# Tuning an antibody against a bacterial PASTA domain

The surface this antibody covers is a patch of β-strands and neighbouring loops, with acidic side chains exposed among small polar and hydrophobic ones. It belongs to a PASTA domain-containing protein from the Bacillus cereus group, and the sequence here may be just one domain of that protein.

Target sequence: QVPKATEQTLKSDRVFLVGDKPTMPNIQGWALRDVMNLAKTLQLNLKPSGTGYVTEQSVAEGTLLQPGTELGVTLVPPLEPQQEAEKP

Starting antibody Fv, made of VH and VL: VH: EVQLVESGGGLVQPGGSLRLSCAASGFTINDYRIHWVRQAPGQGLEWVAYINPSISFKSYADSVKGRFTISADTSKNTAYLQMNSLRAEDTAVYYCARDLGPVGVPYSYVAFEYWGQGTLVTVSS VL: DIQMTQSPSSLSASVGDRVTITCRASQSIDNYLAWYQQKPGKAPKLLIYSASKLQSGVPSRFSGSRSGTDFTLTISSLQPEDFATYYCQQDNLAFGTFTFGQGTKVEIK

Every structure and outcome described here is computed, and none has been measured. Numbering runs sequentially along each chain and follows no antibody scheme. Binder residues are marked VH or VL, and all others belong to the target.

In the starting model, VH gathers around the target's Glu56. VH Arg33 forms a salt bridge with it, VH Tyr50 and VH Asn52 hydrogen-bond to it, and VH Ile55 and VH Phe57 rest against it. The target's Glu80 pairs with the framework residue VL Arg66 and also lies against VL Asp30. Each step changes the baseline, meaning the best design so far, and is compared with it.

## Step 1: VL S28Y

VL Ser28, in CDR-L1, only grazes Glu80. When it becomes a much larger tyrosine, the predicted effect is neutral, and the baseline stays.

The ring finds no lasting contact. Elsewhere, the backbone of VH Gly104 gains a hydrogen bond to Ser49 while VL Arg66 loses its salt bridge, and these shifts may cancel.

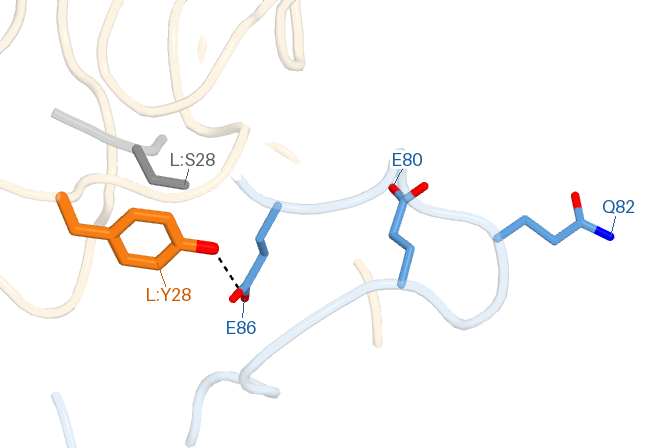
VL S28Y with target Glu80, Gln82 and Glu86; close-ups show the old side chain in gray, the new one in orange and target residues in blue. In every panel, a dashed line is a polar contact in that particular model; the description keeps to bonds found in a majority of the models.

## Step 2: VH R33V and VL L93Q

Valine replaces VH Arg33, the CDR-H1 partner of Glu56. Glutamine replaces VL Leu93 in CDR-L3, which brushes Thr55, Glu56 and Val76.

The predicted effect is negative, and the antibody can no longer be placed reliably. Valine cannot make the salt bridge, which is a plausible cost, but the more polar VL side chain could also be responsible.

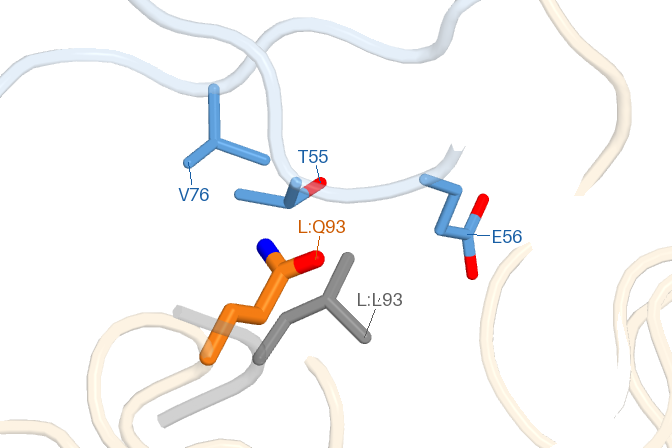
VL L93Q, laid onto the earlier design's pose, with target Thr55, Glu56 and Val76.

## Step 3: VH Y50H, VL D30E and VL N92Y

VH Tyr50, a CDR-H2 hydrogen-bond donor to Glu56, becomes histidine. VL Asp30, beside Glu80, lengthens to glutamate, and VL Asn92, in faint contact with Leu79, becomes tyrosine.

Together they have a negative predicted effect and leave the pose uncertain. Histidine may fall short of where the tyrosine hydroxyl reached, and glutamate keeps an acid near Glu80, though no single change can be blamed.

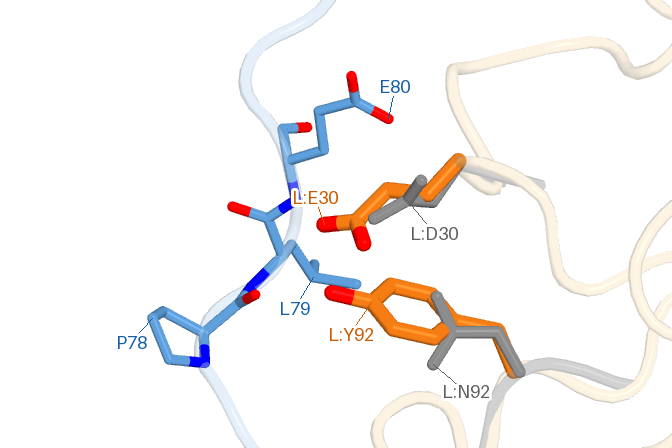
VL D30E and N92Y, overlaid on the earlier pose, with target Pro78, Leu79 and Glu80.

## Step 4: VH Y50W, I55W and G104A

All these changes add bulk. Tryptophans replace VH Tyr50, bonded to Glu56, and VH Ile55, which sits on Glu56 and Ser58. In CDR-H3, VH Gly104, just within reach of Ser49, gains a methyl group.

Here the predicted effect is negative, with no dependable model of the complex. Crowding around Glu56 is one possible cause, and loss of the tyrosine hydroxyl is another.

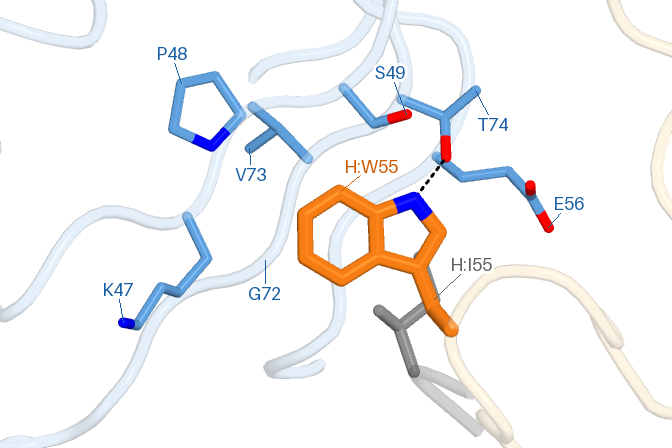
VH I55W among target residues including Ser49, Glu56, Gly72 and Thr74.

## Step 5: VH I55S and P106S

Serine takes the place of both VH Ile55, against Glu56 and Ser58, and VH Pro106, which skims Thr51 and Pro77 from CDR-H3.

The pair's predicted effect is negative, and no clear binding mode emerges. Serine offers less hydrophobic surface than isoleucine and less rigidity than proline, so either site could have loosened.

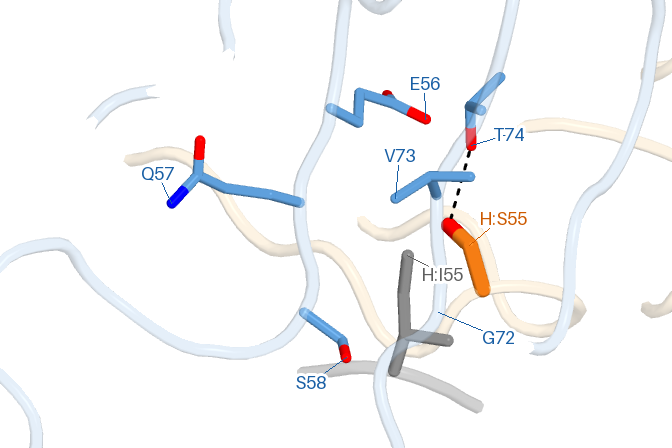
VH I55S with target Glu56 to Ser58 and Gly72 to Thr74.

## Step 6: VH N52R and F57K

Positive charges enter CDR-H2 in place of VH Asn52, which hydrogen-bonds to Glu56, and VH Phe57, which covers Glu56 and Gln57.

The predicted effect is negative, and the new contacts cannot be read with confidence. Opposite charges attract, but long, flexible side chains may be poor substitutes for a short amide and a flat ring that already fit.

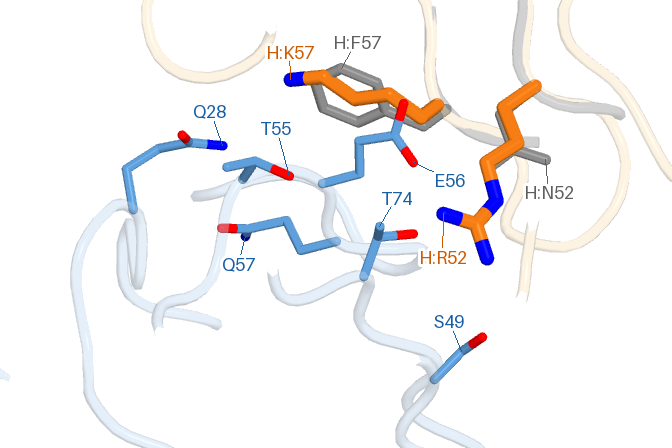
VH F57K and N52R, placed on the earlier pose, with target residues including Thr55, Glu56 and Gln57.

## Step 7: VH F57I and VL S28Y

VH Phe57 trades its ring over Glu56 and Gln57 for a branched hydrophobic side chain, while VL Ser28, at the edge of Glu80, again becomes tyrosine.

A negative predicted effect follows, with an unresolved pose. Since VL S28Y alone is neutral, VH F57I is the likelier cause, suggesting that hydrophobicity alone is not enough there.

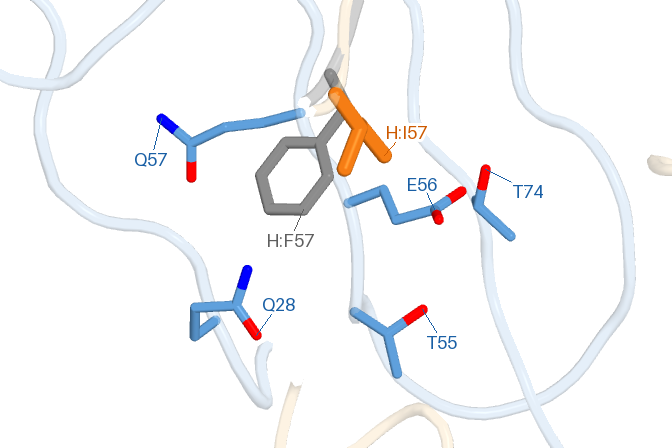
VH F57I, laid onto the earlier pose, with target residues including Glu56 and Gln57.

## Step 8: VL L93T

VL Leu93 makes only light contact with Thr55, Glu56 and Val76. Swapping it for threonine has a negative predicted effect and leaves no trustworthy pose.

Such faint contacts do not readily explain the loss. A shorter, polar, β-branched residue may fit less well near Val76 or alter the shape of CDR-L3.

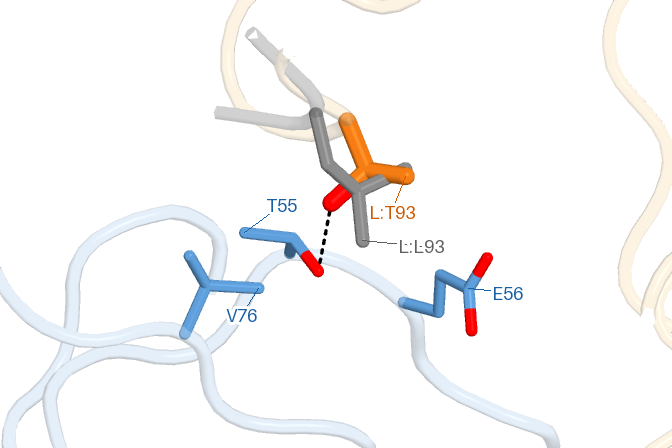
VL L93T with target Thr55, Glu56 and Val76.

## Step 9: VH F57N

A small amide replaces the VH Phe57 ring that lies across Glu56 and Gln57. For this lone change the predicted effect is negative, and the antibody's placement becomes doubtful.

Taken with the lysine and isoleucine variants, this suggests that the site depends on a broad aromatic face against the target strand.

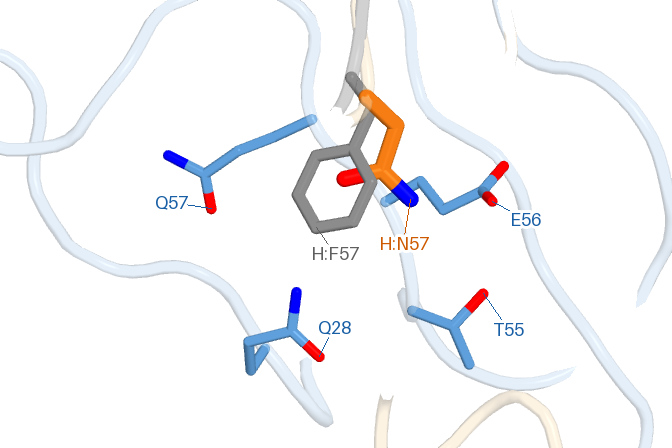
VH F57N, overlaid on the earlier pose, with target Gln28, Thr55, Glu56 and Gln57.

## Step 10: VH N52R and P106R

Arginines replace VH Asn52, a hydrogen-bond partner of Glu56, and VH Pro106, loosely touching Thr51 and Pro77.

The predicted effect is negative, without a settled pose. Both designs carrying VH N52R fare poorly, which would fit a shortage of room beside Glu56, but neither tests it alone.

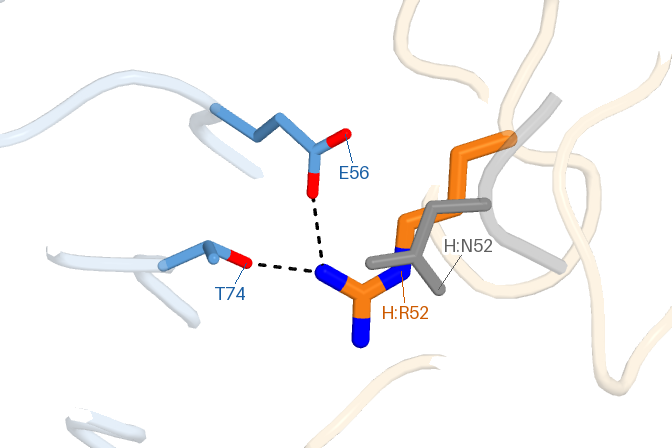
VH N52R with target Glu56 and Thr74.

## Step 11: VH Y50H, I55V and F57R

This step reworks the CDR-H2 rim around Glu56. The hydrogen-bonding VH Tyr50 becomes histidine, and the packing residues VH Ile55 and VH Phe57 become valine and arginine.

The combination is negative in its predicted effect and yields no reliable interface. Losing the phenylalanine ring could be enough, as in step 9, although the shorter neighbours may contribute.

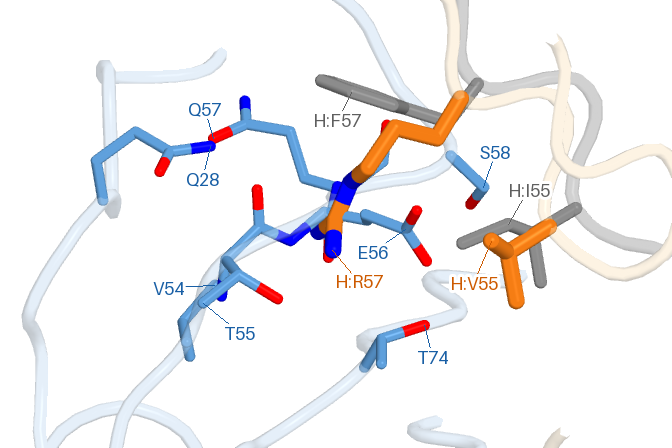
VH F57R and I55V, placed on the earlier pose, with target residues including Glu56, Gln57 and Ser58.

## Step 12: VH N52F, VH V105Q and VL D30R

VH Asn52, bonded to Glu56, becomes phenylalanine, and VH Val105, with no consistent target contact, becomes glutamine. VL Asp30 switches to the opposite charge next to Glu80.

Overall, the predicted effect is negative and the pose is unclear. Phenylalanine cannot keep the hydrogen bond to Glu56, which could mask any benefit from the charge reversal.

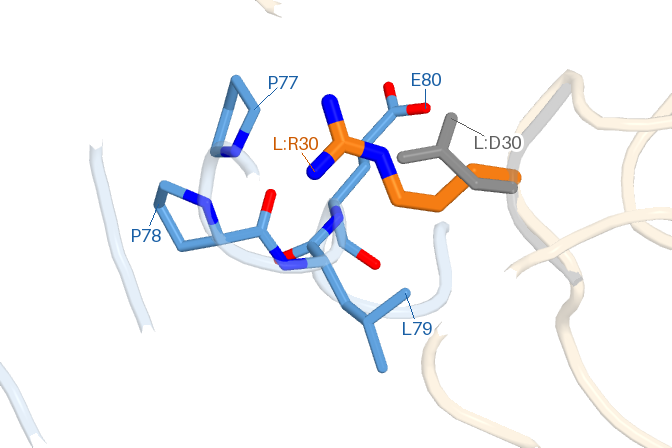
VL D30R, laid onto the earlier pose, with target Pro77 to Glu80.

## Step 13: VH I55L and VL D30T

VH Ile55, on Glu56 and Ser58, becomes its isomer leucine. VL Asp30, pressed near the like charge of Glu80, becomes uncharged threonine. The predicted effect is positive, and both changes enter the baseline.

VH Leu55 keeps the old contacts and also reaches Gly72. VL Thr30 still rests on Glu80, and the VH Gly104 backbone gains a hydrogen bond to Ser49. Better packing, relief of repulsion or both may account for the gain.

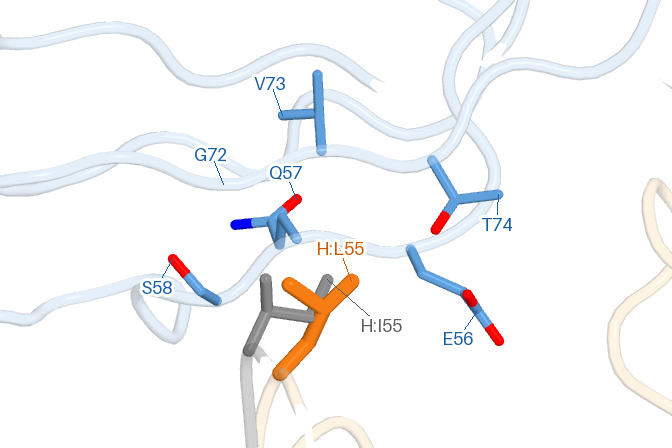
VH I55L with target Glu56 to Ser58 and Gly72 to Thr74.

## Step 14: VL G96R

VL Gly96, in CDR-L3, has no stable contact with the target. With arginine there, the predicted effect is strongly positive, and this design becomes the baseline.

VL Arg96 lies against Gln28 and hydrogen-bonds to both that residue and the backbone of Thr55. The likely advantage is that its long side chain reaches available polar groups without giving up an existing contact.

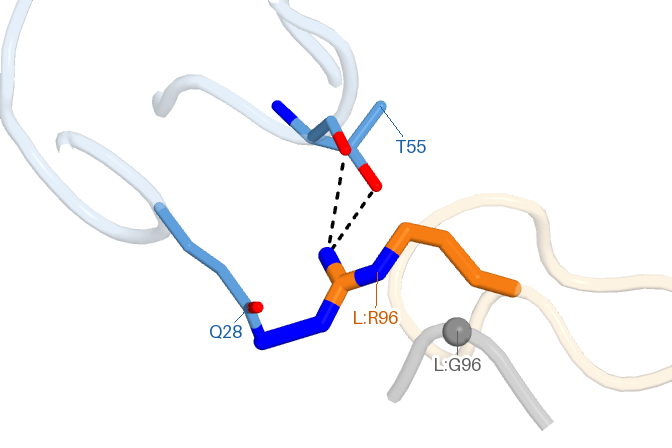
VL G96R with target Gln28 and Thr55.

## Step 15: VH G104S, Y107T and S108G

These changes all fall in CDR-H3. VH Gly104 bonds to Ser49 through its backbone, while VH Tyr107 and VH Ser108 have no regular target partner. Their joint predicted effect is positive, so all are carried forward.

VH Ser104 loses the hydrogen bond and only grazes Ser49. VH Thr107 brushes Pro77, and VH Gly108 brushes Val76 and Pro77. Meanwhile, the unchanged VH Pro106 now settles against Ser49 and Thr74, suggesting that the loop as a whole sits better.

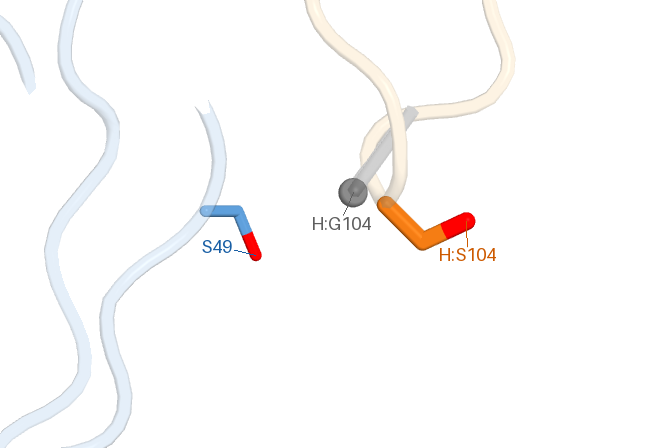
VH G104S with target Ser49.

## Step 16: VL T30G, N92I and F95R

In the baseline, VL Thr30 rests on Leu79 and Glu80, VL Asn92 lightly touches Leu79, and VL Phe95 packs against it. They become glycine, isoleucine and arginine, respectively. The predicted effect is neutral, and the baseline is kept.

VL Gly30 and VL Arg95 scarcely reach Leu79, but VL Ile92 and VL Tyr32 now cover it. The VL Ala94 backbone also gains hydrogen bonds to Gln28 and Thr55. Gains and losses appear to balance.

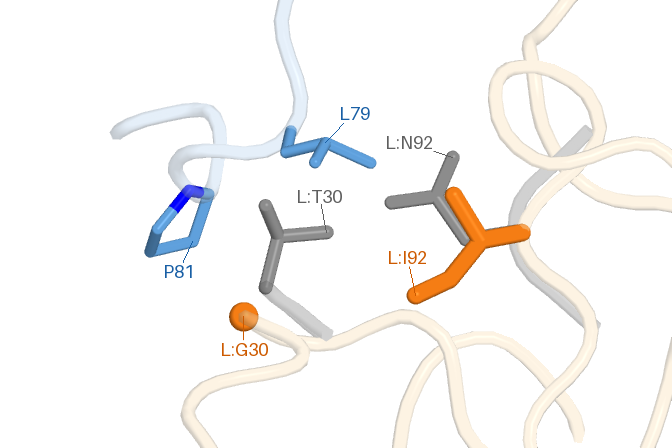
VL T30G and N92I, with the old binder laid onto the new pose, beside target Leu79 and Pro81.

## The final design

The best design comes from step 15 and carries VH I55L, G104S, Y107T and S108G, plus VL D30T and G96R. Its predicted binding is far better than that of the starting antibody, and its interface is modelled with confidence.

Final sequence: VH: EVQLVESGGGLVQPGGSLRLSCAASGFTINDYRIHWVRQAPGQGLEWVAYINPSLSFKSYADSVKGRFTISADTSKNTAYLQMNSLRAEDTAVYYCARDLGPVSVPTGYVAFEYWGQGTLVTVSS VL: DIQMTQSPSSLSASVGDRVTITCRASQSITNYLAWYQQKPGKAPKLLIYSASKLQSGVPSRFSGSRSGTDFTLTISSLQPEDFATYYCQQDNLAFRTFTFGQGTKVEIK

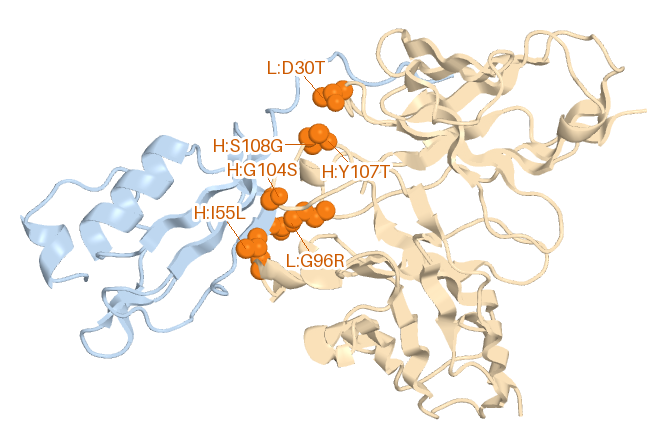
The whole final complex, with the target in pale blue, the binder in pale orange and side chains that differ from the start as orange spheres.

## What this target wants from a binder

The predictions favor a close fit around Glu56: a positive charge from VH Arg33, hydrogen-bond donors at VH Tyr50 and VH Asn52, a medium-sized aliphatic residue such as VH Leu55, and the aromatic VH Phe57. Designs that add charge or bulk to this cluster, or strip its contacts, all fare worse, though only VH position 57 is tested alone.

Beyond it, they favor a long hydrogen-bond donor, VL Arg96, reaching Gln28 and the Thr55 backbone. Nonpolar packing comes from VL Leu93 on Thr55 and Val76, VH Pro106 on Ser49, Gly50 and Thr74, and VL Ala94 and VL Phe95 on Leu79, which seems to accept other partners too. Near Glu80, the preferred design keeps VL Arg66 and has an uncharged residue at VL position 30.

The models argue against crowding Glu56, removing the VH Phe57 ring or making VL Leu93 polar, and more tentatively against leaving an acid beside Glu80.